# Side-chain substitutions in a minibinder against an HD domain-containing protein

The site on this HD domain-containing protein from Actinomycetota posed a problem of mixed chemistry. Greasy side chains lay among arginines and acidic residues, across both helices and loops, so a binder had to cover nonpolar surface while accommodating the charges around it. All structures and binding outcomes here were computed, and none came from an assay.

Target sequence: MALDDLERVAQQLAARAHPEQRYGAHPYTHHLAAVRAQLAAYGFDGEVAVAAWLHDVVEDTEVGIEDIRAEFGEVVARLVWAVTGIGPDRPARNQDAYTKIRAYPRAVVLKLADRIANMEAAAADNPGLWEMYRREYPQFRGSLESLLPGEPAVASMWQHLDDLYQDTTGR

Starting binder, 73 residues: MAIPIKLARMALERSRKFTGEQRAEAERLIREAERKMANGESVSSVLDALDAAFDALFRYYRENGESLRGLFR

Computed backbone of the complex, before any changes:
């Protein structure tokens, strides 16, 4: 199956696996579309774009990572798994994801796109989440900034996040 | 396509209130998507059939007053 076809399947799966799930005032698919748009803005497509639609399916549903591997292939499954934090609380889940992303550095692209989308939405609509992401940012950056050091698009994504982090106008 | 078909079948299986007619219609719609997939029809054709199945399933849930929250958790 071609990657464009896989992306269409992933998008439909995401739309149907999260029924009535919300992201602020929007259907949850609005957030996923924002993540996909961030990837496109920085020139990313293919398996990472497929993974963007699926990146919370394993965490939020009974769909398992082996299901993702069987339908979408090994690379998509590894990307989704790397960003799926496992643990009893948010700090433990964050650390688990950072460890897995360091072991599979391509996944940092997906994590950065997701964080940009989340911080932009929080800056607009959710002061509590905005403060949480700002408090997390030093550890987030310190854990992941060394990955893919020769990739200009990744450097641009870090600059985007640094600008969001330093922006005090909407808080 | 296998994961969306699995989810549609889970939704059908997990309803407490579907009438026999609702179950028969939902089963028919899911089987149509399975048939299209098995026959090698286009991704768009299979996705359209799956959309029809999900639209019917979720409509029946709402008509019967059954919650969709956590359906696939």
């Amino acid at each position: 199956m071609a990657l464009d076809d896989l992306e269409r399947v992933a998008q439909q799966l995401a739309a149907r696996a999260h029924p009535e799930q919300r992201y602020g005032a929007h259907p949850y698919t609005h957030h996923l579309a924002a993540v996909r748009a961030q990837l496109a803005a920085y020139g990313f497509d293919g398996e990472v774009a497929v993974a963007a639609w699926l990146h919370d399916v394993v965490e939020d549903t009974e769909v398992g990572i082996e299901d993702i591997r069987a339908e979408f292939g090994e690379v998509v499954a590894r990307l989704v798994w790397a960003v799926t934090g496992i643990g009893p609380d948010r700090p433990a889940r964050n650390q688990d994801a950072y460890t897995k992303i360091r072991a599979y550095p391509r996944a940092v692209v997906l994590k950065l796109a997701d964080r940009i989308a989340n911080m932009e939405a929080a800056a607009a609509d959710n002061p509590g989440l905005w403060e949480m992401y700002r408090r997390e940012y030093p550890q987030f950056r310190g854990s992941l900034e060394s990955l893919l050091p020769g990739e200009p698009a990744v450097a641009s994504m870090w600059q985007h996040l640094d600008d969001l982090y330093q922006d005090t106008t909407g808080r | 396509m296998a994961i969306p078909i699995k989810l549609a079948r889970m939704a059908l299986e997990r309803s407490r209130k579907f009438t026999g007619e609702q179950r028969a219609e939902a089963e028919r719609l899911i089987r149509e998507a399975e048939r299209k997939m098995a026959n090698g029809e286009s991704v768009s054709s299979v996705l359209d059939a799956l959309d029809a199945a999900f639209d019917a399933l979720f409509r029946y849930y709402r008509e019967n007053g059954e919650s969709l929250r956590g359906l696939f958790r």

In the starting model, binder helix 1 lay against target Leu13, Glu62 and Val63, and helix 3 ran past target Arg8, Gln12 and Arg16. The binder's C-terminal loop reached target Pro19 and Glu20. Each variant was built from the best design so far and compared with it.

## M1K

The predicted affinity of the M1K variant came out far behind that of the starting design. The binder's N-terminal Met1 had rested on target Val9 and made a backbone hydrogen bond to target Glu71. With lysine, no reliable complex emerged. A charged side chain may have been unwelcome beside the nonpolar valine, although there was no structure to confirm this.

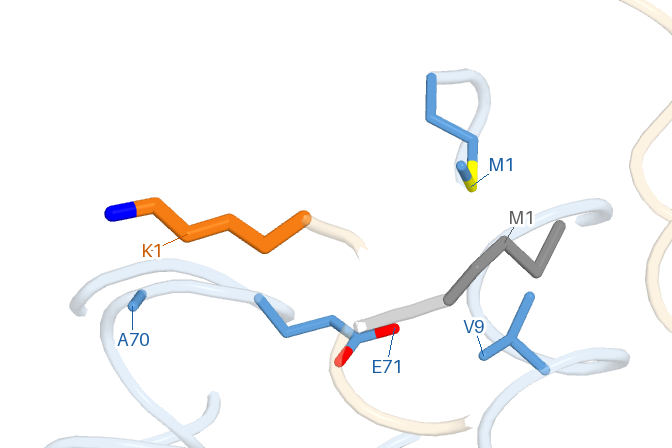
M1K overlaid on the earlier pose near target Val9 and Glu71, with the old side chain gray, the new one orange and target residues blue. In every panel, a dashed line is a polar contact in that particular model; the discussion ignores those that don't recur across predictions.

## I3Y, L7I and D51Y

When I3Y, L7I and D51Y were applied, predicted binding went down sharply. In helix 1, Ile3 had nestled among target Leu13, Val63, Asp67, Ile68 and Glu71, while Leu7 had touched target Leu13 and Ala17. Asp51, in helix 3, had hydrogen-bonded to target Gln12 and paired with target Arg16. The variant could not be placed with confidence. Crowding by either tyrosine was plausible, but the three effects could not be separated.

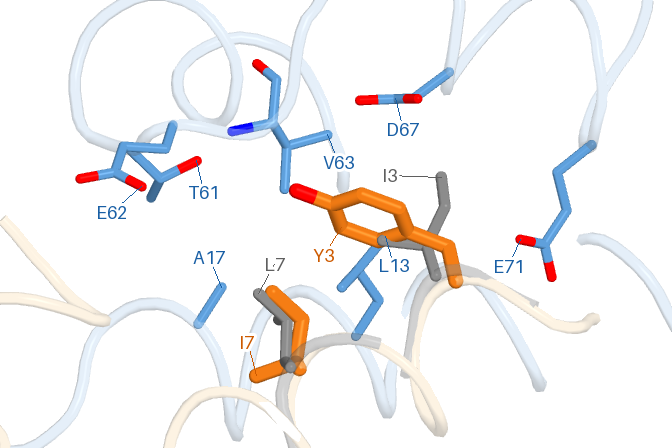
I3Y and L7I overlaid on the earlier pose, with target Leu13, Ala17, Val63 and Glu71.

## F72Y

Given F72Y, the model expected improved binding. In the binder's C-terminal loop, Phe72 had lain against target Ala17 and Pro19, its backbone hydrogen-bonded to that of target Glu62. Tyrosine kept all of this and also reached target Thr61, while binder Phe58 gained contact with target Arg16. The hydroxyl-bearing ring probably covered this partly polar patch more fully. F72Y was carried forward.

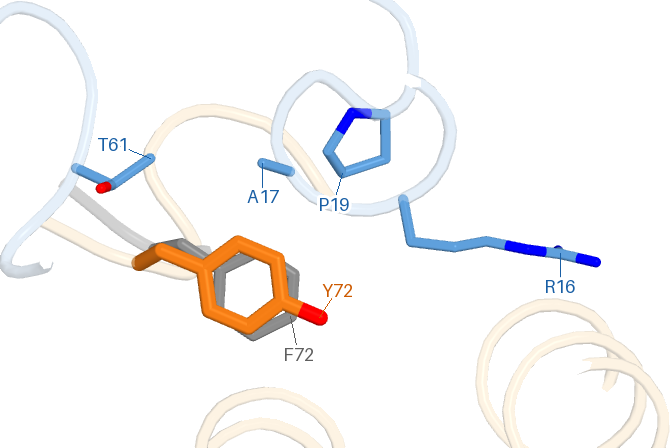
F72Y with target Ala17, Pro19 and Thr61.

## F58E

F58E was evaluated next, and the predicted verdict was a gain. Phe58, in helix 3, had leaned on target Arg16 and Pro19. Glutamate gave up that packing and formed a salt bridge with Arg16, which already paired with binder Asp51 and Asp55. At this position, complementing the arginine's charge was apparently worth more than an aromatic contact. F58E was kept.

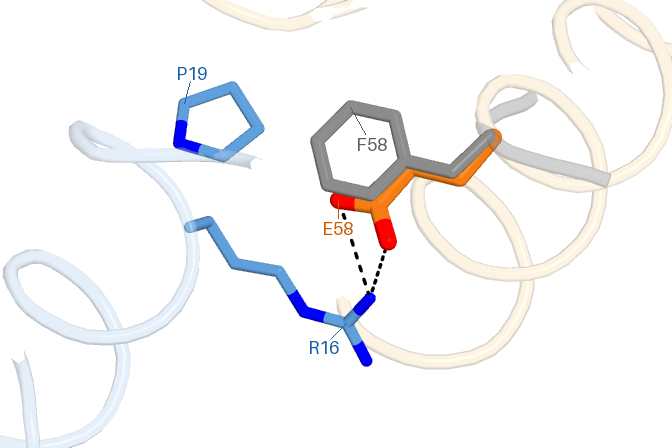
F58E with target Arg16 and Pro19.

## R69E

With R69E, the binder was expected to bind about as tightly. Loop residue Arg69 had hydrogen-bonded to target Glu20 through its backbone, and glutamate did the same. A main-chain bond can survive a change of side chain, which probably explained why even a charge reversal mattered so little. Arg69 stayed.

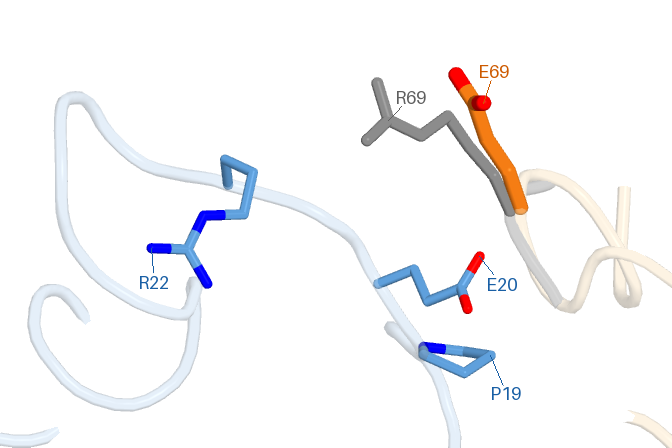
R69E with target Pro19, Glu20 and Arg22.

## R62K

Applied to the best design so far, R62K was roughly neutral for predicted binding. Arg62, in helix 3, had only grazed target Glu20, and lysine made no lasting contact. The positive charge was conserved, and there seemed to be little interaction to lose. The substitution was not adopted.

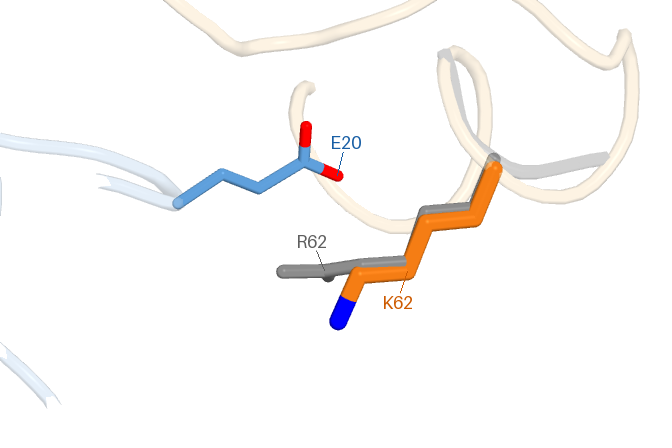
R62K with target Glu20.

## S44N

The computed affinity of the S44N variant came out about even with the best design so far. Ser44, in helix 3, had hydrogen-bonded to target Arg8, and so did asparagine. Both offer an oxygen to an arginine donor, so they appeared interchangeable here. Ser44 was retained.

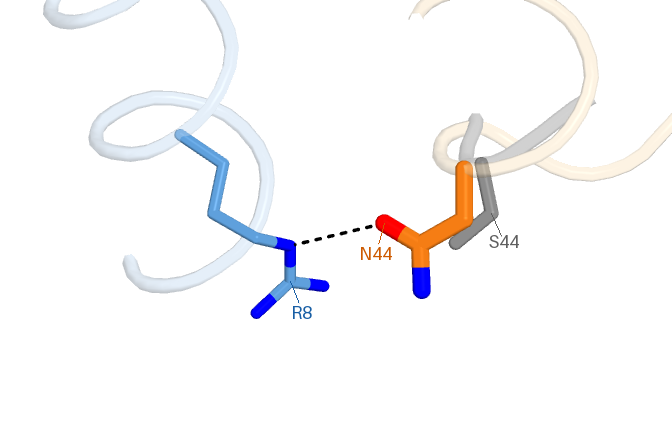
S44N with target Arg8.

## I3K, V43L and L50Y

Once I3K, V43L and L50Y were introduced, modelled binding fell steeply. Ile3 had occupied the hollow around target Leu13, Val63 and Ile68. In helix 3, Val43 had touched target Met1 and Asp5, and Leu50 had only brushed target Gln12. No dependable pose was found. Burying lysine in a largely nonpolar hollow would be costly, even with acids at the rim, but the two larger helix 3 residues could also have contributed.

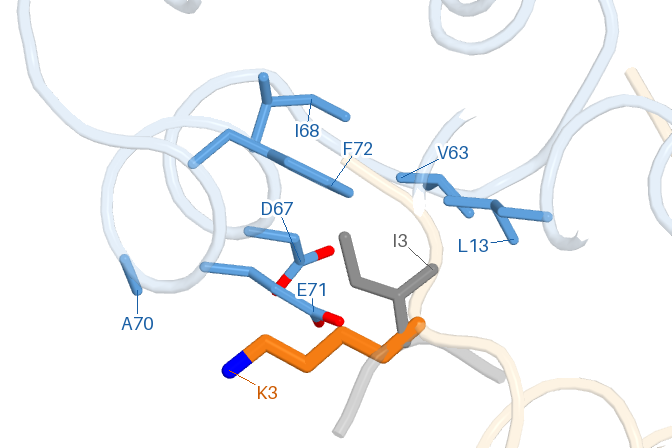
I3K overlaid on the earlier pose, with target Leu13, Val63, Asp67, Ile68 and Glu71.

## R14A

For R14A, the model expected greatly diminished binding. Arg14, in helix 1, had formed a salt bridge with target Glu62, and alanine no longer reached the target. The binder's loop contacts changed too: Ser67 gained a hydrogen bond to target Glu20, while Leu68 stopped packing against it. This single substitution suggested that the Arg14 salt bridge was an important anchor.

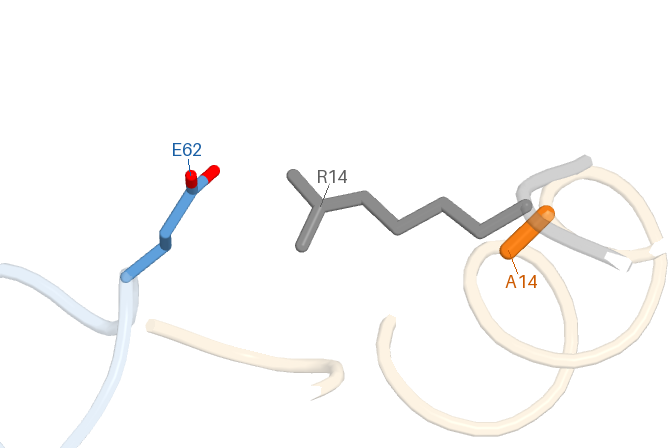
R14A with target Glu62.

## L68N

L68N was evaluated, and the predicted verdict was a large loss. Leu68, in the binder's C-terminal loop, had covered target Pro19 and Glu20 and made a backbone hydrogen bond to the latter. With asparagine, the binder had no well-defined placement. The two side chains are similar in size, so the likely cause was polarity: an amide is a poor partner for a proline ring and the aliphatic stretch of a glutamate.

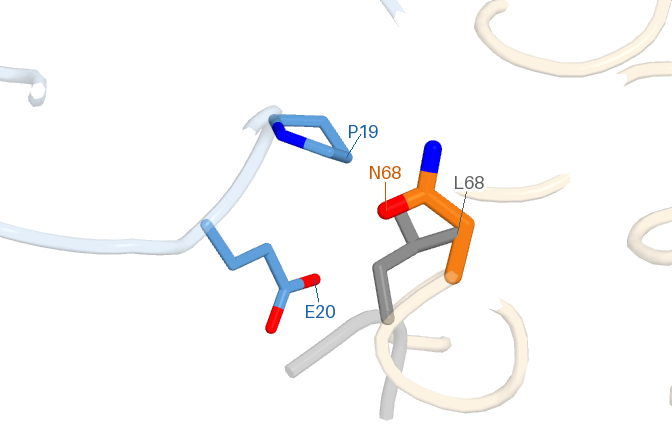
L68N with target Pro19 and Glu20.

## M1G, P4M and D51N

With M1G, P4M and D51N together, the binder was expected to bind more tightly. Gly1 gave up the contact with target Val9 but kept the backbone bond to target Glu71. In helix 1, Pro4 had scarcely met target Leu13 and Glu71, whereas methionine settled against target Gln12 and Leu13. Asn51 hydrogen-bonded to target Gln12 and Arg16, replacing aspartate's salt bridge with a neutral interaction.

Elsewhere, binder Ile3 gained contact with target Phe72, binder Ser67 bonded to target Glu20, and binder Leu47 lost its backbone bond to target Gln12. Extra nonpolar burial may have helped, but no one substitution could take the credit. The result also suggested that the trouble with M1K lay in adding lysine more than in losing methionine. All three substitutions were carried forward.

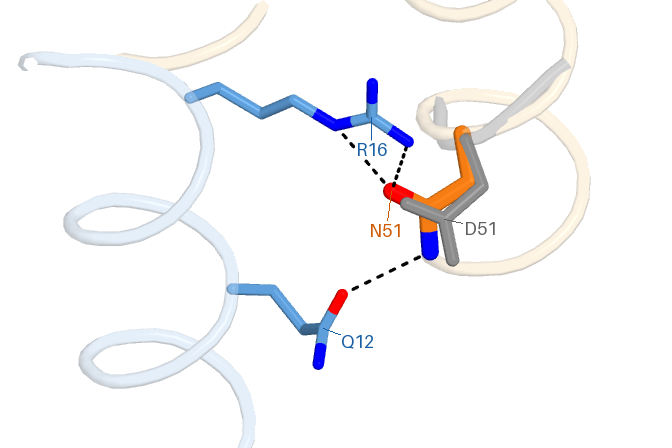
D51N with target Gln12 and Arg16.

## V43K, N51W and L68K

In the model, the combination of V43K, N51W and L68K strongly disfavored binding. Val43 had contacted target Met1 and Asp5, Asn51 had bridged target Gln12 and Arg16, and Leu68 had covered target Pro19 and Glu20. No trustworthy complex remained. Two nonpolar residues had become charged and a compact amide had become a bulky ring. The result was consistent with L68N, without isolating position 68.

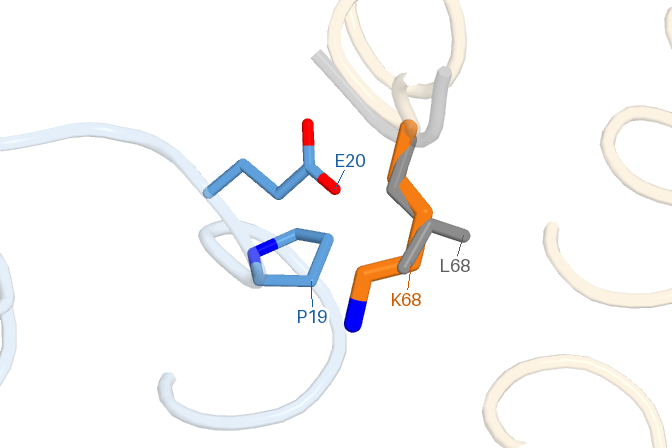
L68K with target Pro19 and Glu20.

## Y72P

The predicted affinity of the Y72P variant came out behind the best design so far. Tyr72 had spanned target Ala17, Pro19 and Thr61 and bonded to the backbone of target Glu62. Proline, which has neither an aromatic ring nor a backbone NH, only skimmed Glu62. Binder Arg73 picked up a backbone bond to Glu62, but this apparently did not offset the losses, which included binder Leu68's packing on target Glu20.

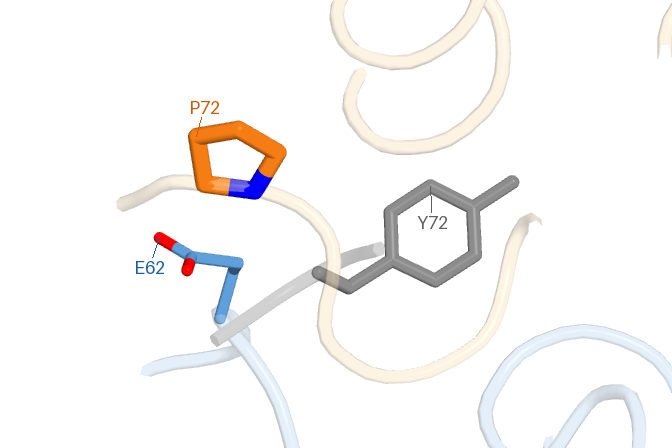
Y72P with target Glu62, the old binder overlaid on the new pose.

## I3K, E58Q and Y72F

When I3K, E58Q and Y72F were applied, expected binding dropped a long way, and no credible pose was obtained. Lysine again replaced Ile3 in the hollow around target Leu13 and Val63, and glutamine removed the charge that had paired with target Arg16. Phenylalanine reversed the substitution that had added contact with target Thr61. Each could have cost something, though phenylalanine had been compatible with the starting complex.

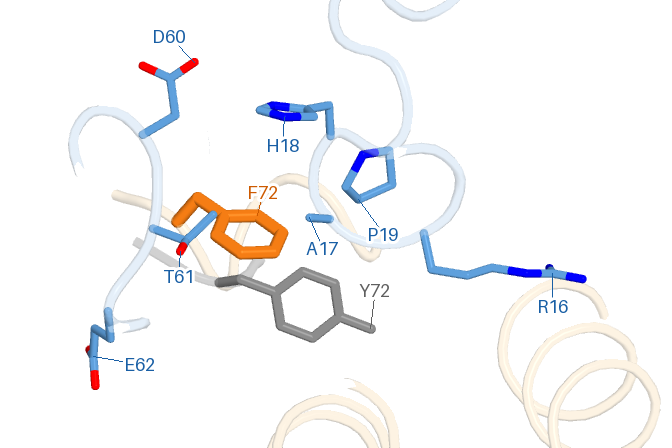
Y72F overlaid on the earlier pose, with target Ala17, Pro19, Thr61 and Glu62.

## I3L, M10V and R14W

Given I3L, M10V and R14W, all in helix 1, the model expected much weaker binding. Leu3 still touched target Leu13, Val63, Glu71 and Phe72, but lost target Asp67 and Ile68 and the backbone bond to Glu71. Met10 had packed against target Glu62 and Arg14 had paired with it; neither replacement held a contact.

In the binder's loop, Tyr72 lost its backbone bond to target Glu62, while Leu68's packing and Arg69's bond to target Glu20 disappeared. Releasing Glu62 was a likely contributor, in line with R14A.

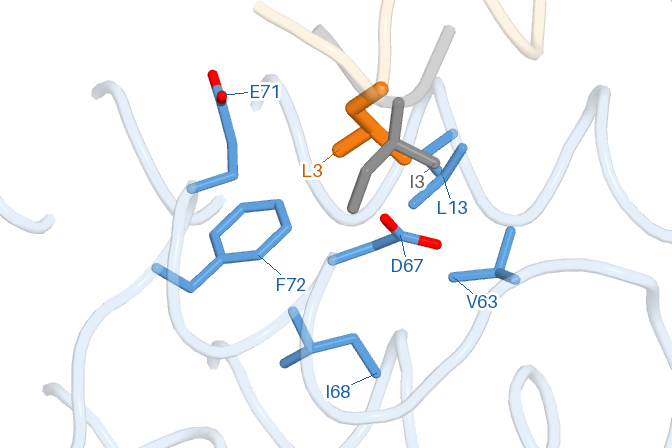
I3L with target Leu13, Val63, Ile68 and Phe72.

## I3L, L47G and Y72A

I3L, L47G and Y72A were evaluated together, and the predicted verdict was a heavy loss. The binding geometry was left unresolved. Leucine changed the branching at position 3, glycine removed the side chain that had covered target Arg8, Val9 and Gln12, and alanine removed the ring over target Ala17, Pro19 and Thr61. Glycine may also have loosened helix 3, but the individual costs were unknown.

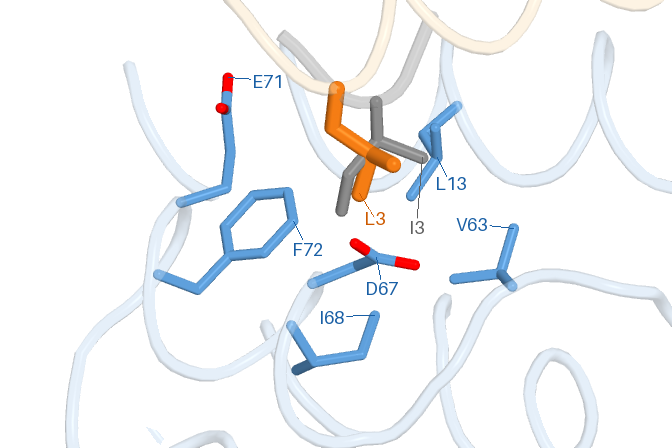
I3L with target Leu13, Val63, Asp67 and Glu71.

## What the predictions favored at this site

The best design overall carried M1G, P4M, D51N, F58E and F72Y. It had a confidently modelled interface and was predicted to bind far better than the starting design.

Final sequence: GAIMIKLARMALERSRKFTGEQRAEAERLIREAERKMANGESVSSVLDALNAAFDALERYYRENGESLRGLYR

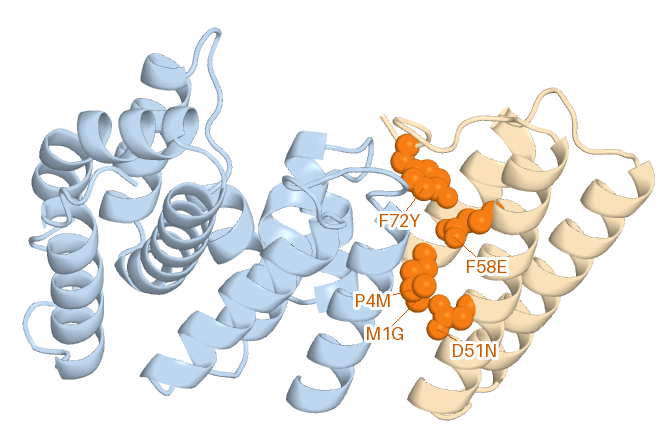
The final complex, with the target pale blue, the binder pale orange and side chains that differ from the start as orange spheres.

Single substitutions gave the clearest guidance. The predictions favored arginine at binder position 14 to pair with target Glu62, and glutamate at 58 to pair with target Arg16. In the loop, they favored nonpolar leucine at 68 over target Pro19 and tyrosine at 72 across target Ala17, Pro19 and Thr61. Positions 44, 62 and 69 tolerated the substitutions tried.

Evidence elsewhere came from combinations. Isoleucine at 3 filled the hollow around target Leu13, Val63 and Ile68, and every variant that replaced it was predicted to be far worse, always alongside other changes. The favored design also had nonpolar side chains at 4, 7, 10, 43 and 47, and a compact hydrogen-bonding residue at 51 between target Gln12 and Arg16.

The predictions argued against lysine at 1, removing the arginine at 14, a polar residue at 68 and proline at 72. More tentatively, they argued against charge or bulk at 3, large aromatics at 51 and glycine at 47.